# Editing a nanobody against a Burkholderiales Hpt domain-containing protein

Target, an Hpt domain-containing protein from Burkholderiales: MSHTSPSEPPIDLQVLPDLTGCDDAMRDEFLADFRVTASESRDMLRQAMDAGDAAALASAAHRIKSSARYMGAMPLGQMSERLEQAGERADLDGARALLAQWHSEWQRVDGFIAGHLGLG

Starting nanobody (VHH): QVQLVESGGGLVQAGGSLRLSCAASGAKYPLGLMTWFRQAPGKEREFVAAVVDGLRTATYLPSVKGRFTISRDNAKNTVYLQMSSLKPEDTAVYYCGGADDGYTEPESKIKYWGQGTQVTVSS

The site is largely helical. The binder's CDR2 lays Leu55 against target Phe30, Phe34 and Met71, while binder Arg56 and Thr57 hydrogen-bond through their backbone to target Asp33. Binder Leu33 and Val52 meet target Tyr70, and framework Phe47 rests on target Thr20. Numbering is sequential along each chain and follows no antibody scheme.

All structures here are predictions, and every statement about binding is inferred from them without measurement. Each step is compared with the working design, the best-ranked sequence up to that point.

## Val52Ile, Gly54Tyr and Tyr103Leu

Val52Ile and Gly54Tyr in CDR2, with Tyr103Leu in CDR3, are predicted to boost binding. Ile52 keeps target Tyr70 and exchanges Ser67 for the hydrophobic Leu16 and Phe30. Position 54 gives up a backbone hydrogen bond to target Thr37 and lays its new ring against His62 and Arg63. Leu103 meets target Tyr70, whereas the old tyrosine only grazed Arg69. Greater nonpolar burial is a plausible cause, though no edit can be credited alone. All three enter the working design.

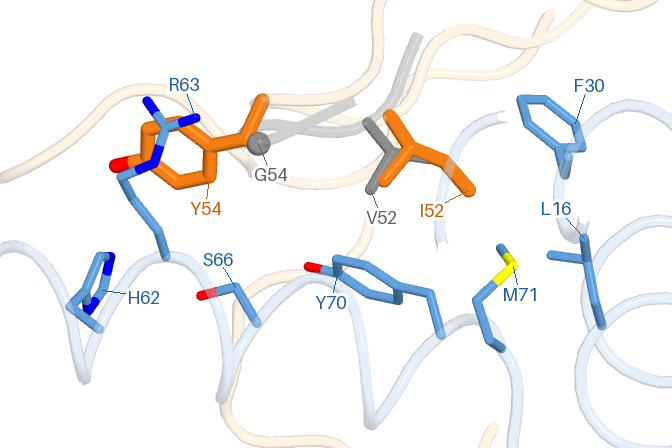
Val52Ile and Gly54Tyr, with old side chains in gray and new ones in orange, among target Leu16, Phe30, His62, Arg63 and Tyr70 in blue. In every panel, a dashed line is a polar contact in that particular model; the discussion ignores those that don't recur across predictions.

## Ile52Val, Arg56Thr and Leu103Ile

The combination of Ile52Val, Arg56Thr and Leu103Ile ranks worse and is set aside. The shorter Val52 no longer reaches target Leu16. Thr56 hydrogen-bonds to target Asp33 but forfeits arginine's salt bridge to Glu40 and its packing along Val36 and Thr37. Ile103 still meets target Tyr70, so the CDR2 losses seem the likelier explanation.

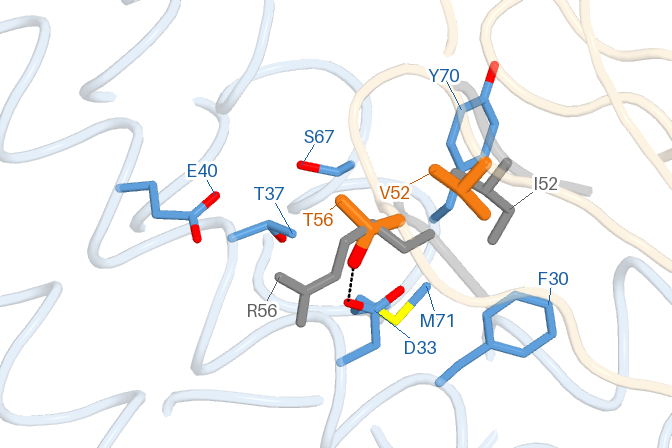
Ile52Val and Arg56Thr with target Phe30, Asp33, Thr37, Glu40 and Tyr70.

## Asp101Glu

Asp101Glu, in CDR3, is predicted to be neutral. The longer acid keeps the hydrogen bond to target His62 and the contact with Ser66, adding only some packing against that histidine. The working design retains aspartate.

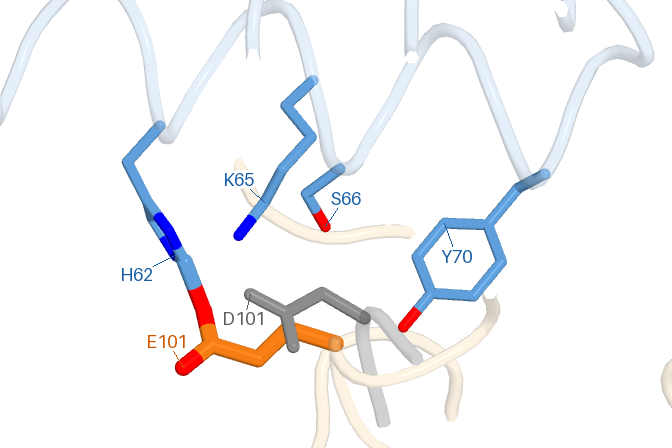
Asp101Glu beside target His62, Lys65, Ser66 and Tyr70.

## Thr57Ser

With Thr57Ser in CDR2, predicted binding is essentially unchanged. Serine preserves both the backbone and side-chain hydrogen bonding to target Asp33. The packing that disappears with threonine's methyl group appears to matter little, and the edit is not adopted.

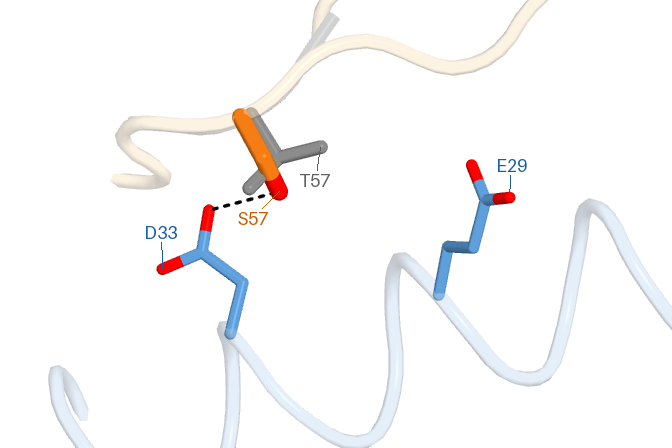
Thr57Ser beside target Glu29 and Asp33.

## Gly102Asp

Gly102Asp is expected to enhance affinity and joins the working design. Neither residue at this CDR3 position touches the target consistently, so direct contacts do not explain the gain. Elsewhere, binder Gly32 gains a backbone hydrogen bond to target Tyr70 and binder Leu103 reaches target Arg69, while binder Asp101 loses its bond to target His62. Replacing a flexible glycine may favor a different loop conformation.

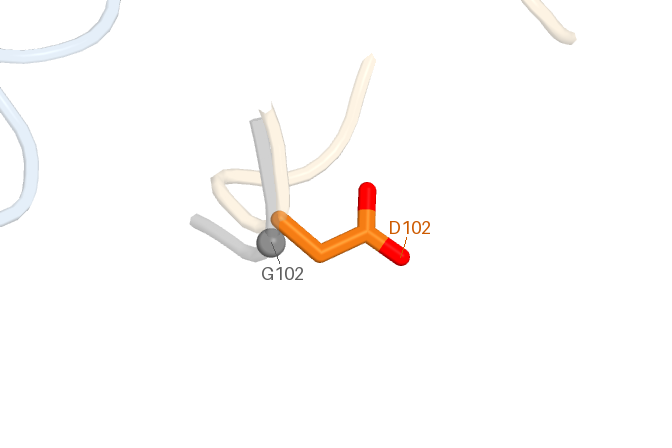
Gly102Asp, with no target residue near enough to be drawn.

## Leu33Ile, Tyr54Glu and Thr59His

Together, Leu33Ile, Tyr54Glu and Thr59His are predicted to be strongly deleterious. In CDR1, Ile33 loses target Thr20 and the backbone hydrogen bond to Tyr70. Glu54 touches target Arg63 without forming a salt bridge, and lacks the ring's contacts with His62 and Ser66. His59 hydrogen-bonds to target Glu29 but leaves Met26. The added polarity apparently cannot repay the lost packing, and none of the edits is kept.

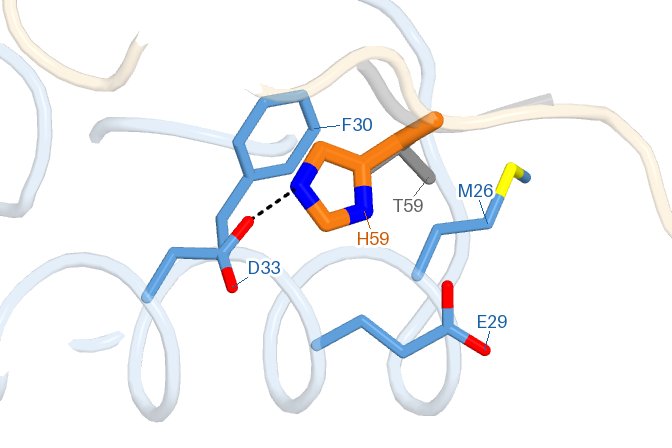
Thr59His with target Met26, Glu29, Phe30 and Asp33.

## Asp101Ile

Asp101Ile is predicted to diminish binding. In the working design, aspartate lies against target Ser66 and Tyr70 and makes backbone hydrogen bonds to Arg69 and Tyr70. Isoleucine retains only packing against that tyrosine, to which binder Gly32 and Leu33 also lose their backbone bonds. A branched, nonpolar side chain probably disturbs this polar network, and aspartate stays.

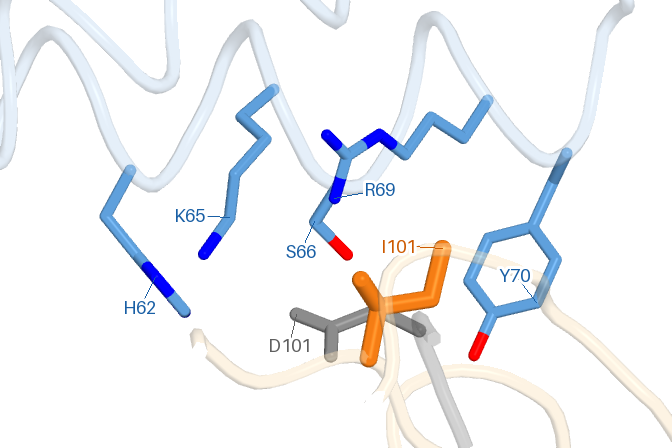
Asp101Ile near target His62, Lys65, Ser66, Arg69 and Tyr70.

## Tyr54Gly, Leu103Tyr and Pro106Asp

This step joins two reversions, Tyr54Gly and Leu103Tyr, with Pro106Asp, and predicted binding is reduced. Gly54 recovers its backbone bond to target Thr37 but gives up His62, Arg63 and Ser66. Tyr103 adds contact with target Leu19, while position 106 stays off the interface. Loss of the ring at 54 is a reasonable suspect, though it is not isolated. The working design stands.

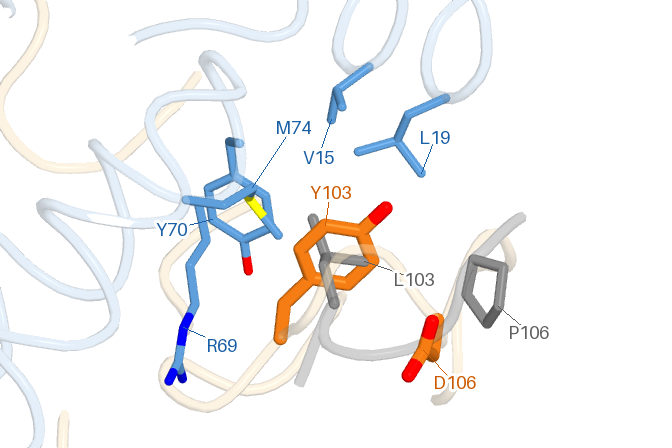
Leu103Tyr and Pro106Asp with target Val15, Leu19, Arg69, Tyr70 and Met74.

## Thr104Gln

Thr104Gln ranks about level with the working design and is not carried forward. This CDR3 threonine only brushes target Arg69, whereas glutamine lies along it and hydrogen-bonds to target Glu81. Such a peripheral bond may gain little over bonding to water.

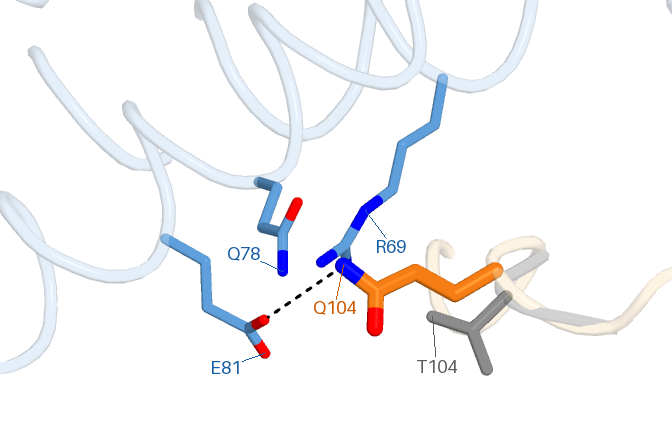
Thr104Gln beside target Arg69, Gln78 and Glu81.

## Ile52Met

Ile52Met is expected to reduce affinity. Methionine keeps target Leu16, Phe30 and Tyr70 and also reaches Met71, so the contacts alone do not account for the result. The more rigid isoleucine, which is retained, may fit this hydrophobic patch at a lower conformational cost.

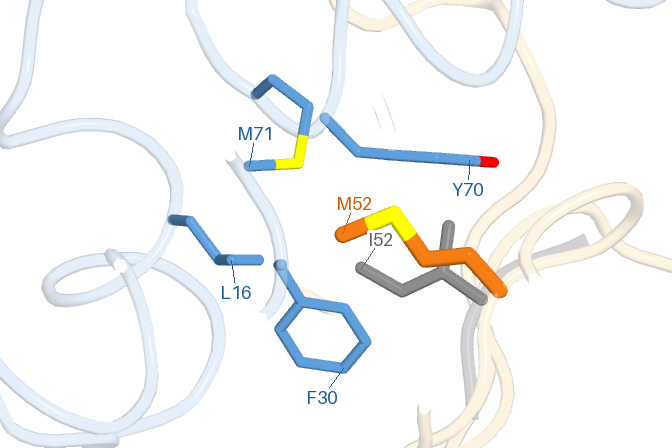
Ile52Met among target Leu16, Phe30, Tyr70 and Met71.

## Thr57Gly

Removing a side chain through Thr57Gly is predicted to be neutral. The hydroxyl's hydrogen bond to target Asp33 disappears, but the backbone bond persists. Taken with the serine variant, this suggests that position 57 contributes chiefly through its main chain. Threonine remains.

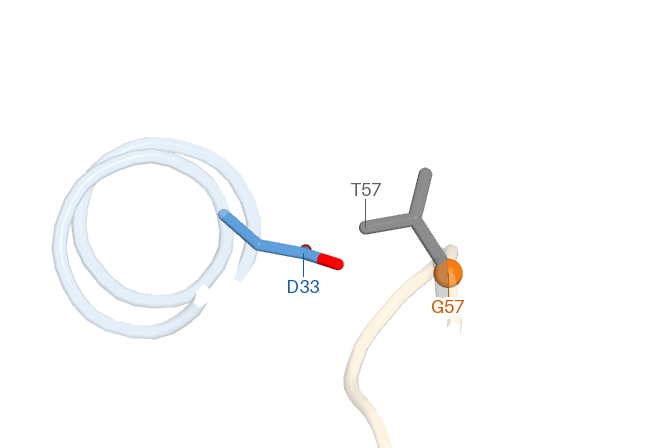
Thr57Gly beside target Asp33.

## Leu55Asp, Thr59Tyr and Leu103Phe

The variant carrying Leu55Asp, Thr59Tyr and Leu103Phe ranks far worse and is discarded. The binder shifts on the target, and Asp55 lies against target Arg63, away from leucine's seat on Phe30, Asp33, Phe34 and Thr37. Tyr59 trades target Met26 for Met71, while Phe103 keeps leucine's partners. A carboxylate is poorly suited to an aromatic surface bordered by an acid, which may drive the shift, although the other edits could contribute.

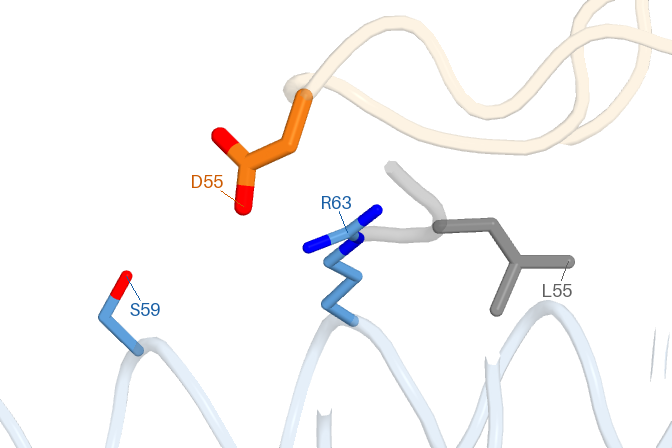
Leu55Asp near target Ser59 and Arg63, with the old binder superposed on the new pose.

## Thr104Trp, Lys109Phe and Ile110Tyr

Three aromatic edits in CDR3, Thr104Trp, Lys109Phe and Ile110Tyr, are predicted to diminish binding. Each replaces a glancing contact: Trp104 covers target Arg69, Tyr70 and Met74, while Phe109 and Tyr110 both engage target Leu19. However, binder Gly32 and Leu33 lose their backbone bonds to target Tyr70, and Leu33 also leaves target Thr20. The added bulk may come at the expense of CDR1, and the edits are dropped.

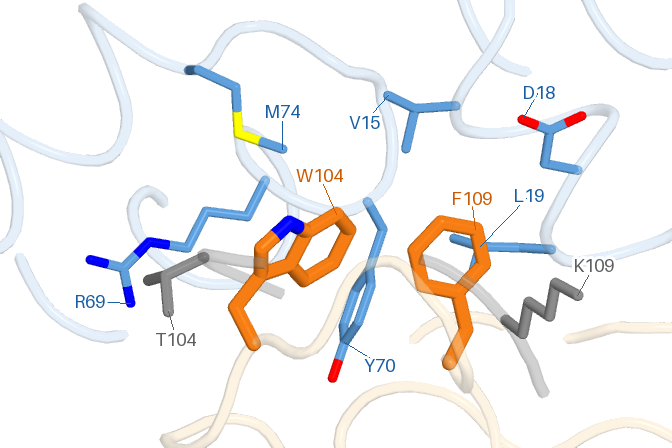
Thr104Trp and Lys109Phe with target Asp18, Leu19, Arg69, Tyr70 and Met74.

## Ala50Ile, Ile52Leu and Asp101Asn

With Ala50Ile, Ile52Leu and Asp101Asn, predicted binding is sharply reduced. In CDR2, Ile50 adds target Thr20 to its Phe30 contact, but Leu52 loses target Leu16. Asn101 keeps only a backbone bond to target Tyr70. Binder Leu33 and Phe47 also part from target Thr20 and Cys22, respectively. Crowding in the hydrophobic patch may compound a weakened polar network, and the working design is left as it is.

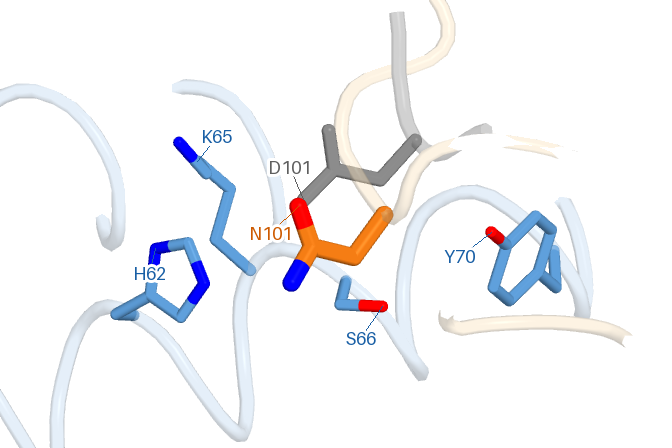
Asp101Asn beside target His62, Lys65, Ser66 and Tyr70.

## Gly32Glu, Asp101Asn and Leu103Tyr

Gly32Glu, Asp101Asn and Leu103Tyr jointly rank worse and are not retained. Glu32 rests against target Ser66 and Tyr70 but lacks glycine's backbone bond to the latter. Asn101 touches target Lys65 and keeps its backbone bond to Arg69 while losing Tyr70, and binder Tyr103 leaves target Arg69. Binder Leu33 also loses its bond to target Tyr70, so eroded hydrogen bonding around that residue is a likely contributor.

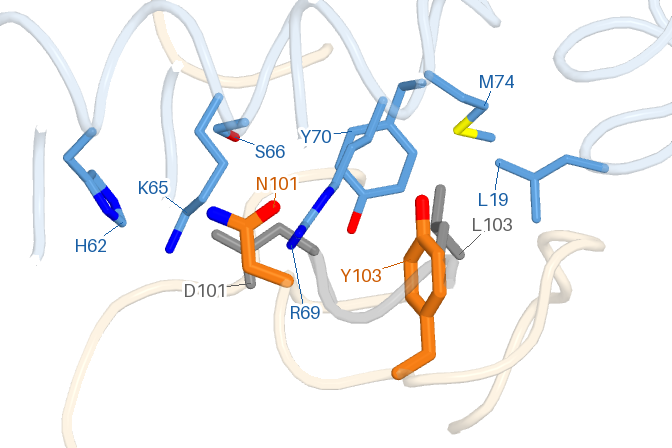
Asp101Asn and Leu103Tyr with target Leu19, Lys65, Ser66, Arg69 and Tyr70.

## Thr59Phe

Thr59Phe, at the end of CDR2, is predicted to be deleterious. The ring keeps target Met26 and Phe30 and extends to Thr20 and Cys22. In exchange, binder Phe47 loses target Cys22, binder Ile52 loses target Leu16, and the salt bridge between binder Lys65 and target Glu29 breaks. The larger side chain seems to displace its neighbors, and threonine stays.

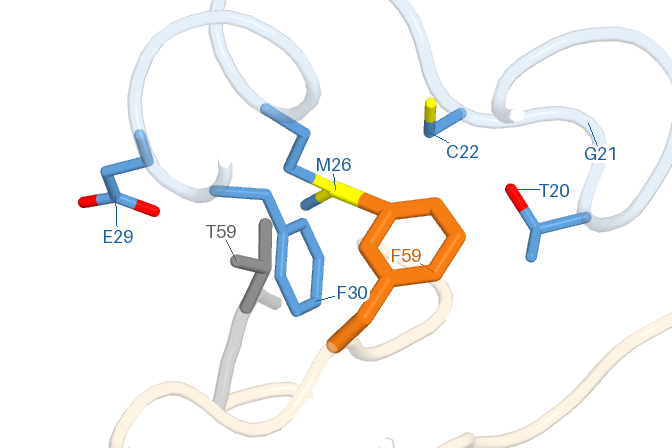
Thr59Phe among target Thr20, Cys22, Met26, Glu29 and Phe30.

## Ala99Thr

Ala99Thr, in CDR3, is predicted to be beneficial and enters the working design. Threonine makes the same backbone hydrogen bond to target Tyr70 as alanine, so the effect is probably indirect. Binder Tyr54 gains a hydrogen bond to target His62, and binder Leu103 and Ile110 settle against target Leu19, although binder Leu33 loses its backbone bond to target Tyr70.

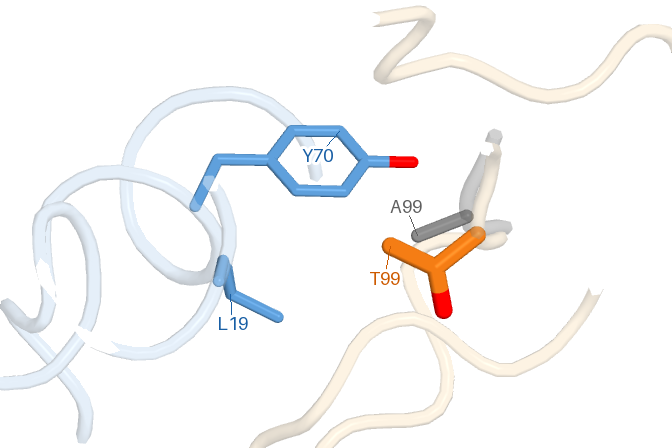
Ala99Thr near target Leu19 and Tyr70.

## Asp101Glu alongside Thr99 and Asp102

In this background, Asp101Glu is expected to reduce affinity. Aspartate now forms a salt bridge with target Lys65, a hydrogen bond to Ser66 and backbone bonds to Arg69 and Tyr70. Glutamate merely grazes the site, and binder Gly32 loses its bond to target Tyr70. The extra methylene, tolerated earlier, apparently no longer fits once the loop is more closely engaged. Aspartate is kept.

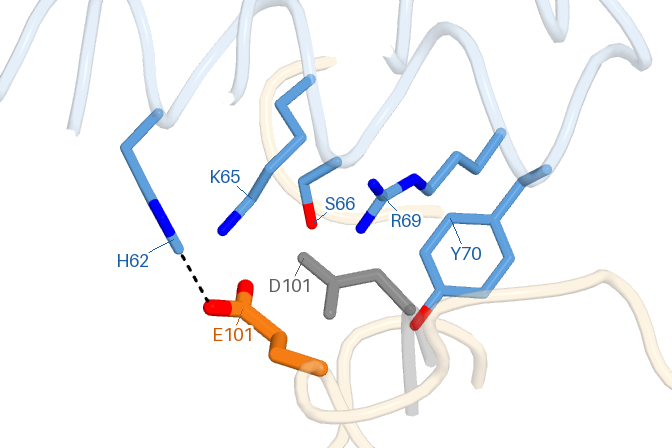
Asp101Glu with target His62, Lys65, Ser66, Arg69 and Tyr70.

## Val52Ile, Gly54Tyr, Ala99Thr, Gly102Asp and Tyr103Leu combined

The best design overall carries these five edits: QVQLVESGGGLVQAGGSLRLSCAASGAKYPLGLMTWFRQAPGKEREFVAAVIDYLRTATYLPSVKGRFTISRDNAKNTVYLQMSSLKPEDTAVYYCGGTDDDLTEPESKIKYWGQGTQVTVSS

It ranks far better than the starting nanobody, although its interface is predicted with only moderate confidence.

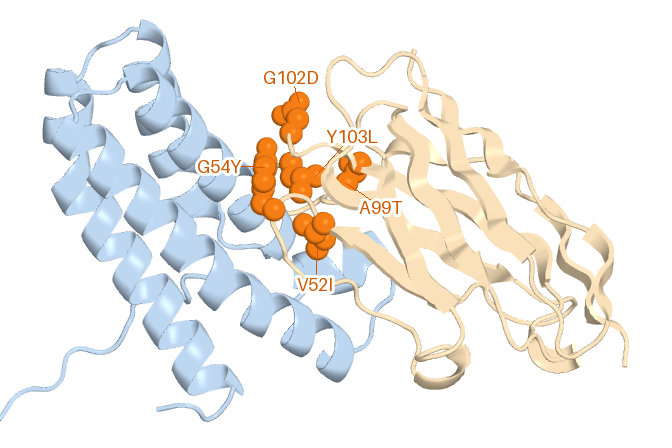
The final complex, with the target in pale blue, the binder in pale orange and side chains that differ from the start as orange spheres.

## What the target asks of a binder

The predictions favor moderately sized hydrophobic side chains over target Leu16, Leu19, Phe30, Phe34 and Tyr70, supplied by binder Leu33, Ile52, Leu55 and Leu103, with framework Phe47 covering the target from Thr20 to Cys22. At the edges, the better-ranked designs place binder Tyr54 against target His62 and Arg63, and binder Arg56 opposite target Glu40. Most of these preferences rest on combined edits.

Target Tyr70 is also a hub for backbone hydrogen bonds from CDR1 and CDR3. Around it, single edits favor a short acid at binder position 101, and threonine at 99 and aspartate at 102, which probably act by shaping the loop. Binder position 57 tolerates smaller residues that preserve its backbone bond to target Asp33.

The predictions disfavor methionine at binder position 52, phenylalanine at 59 and the replacements tried for Asp101 once it is closely engaged. Less directly, they argue against acids at 32, 54 or 55 and against loading CDR3 with aromatics. On this surface, a side chain that gains contacts while dislodging established ones tends to rank worse.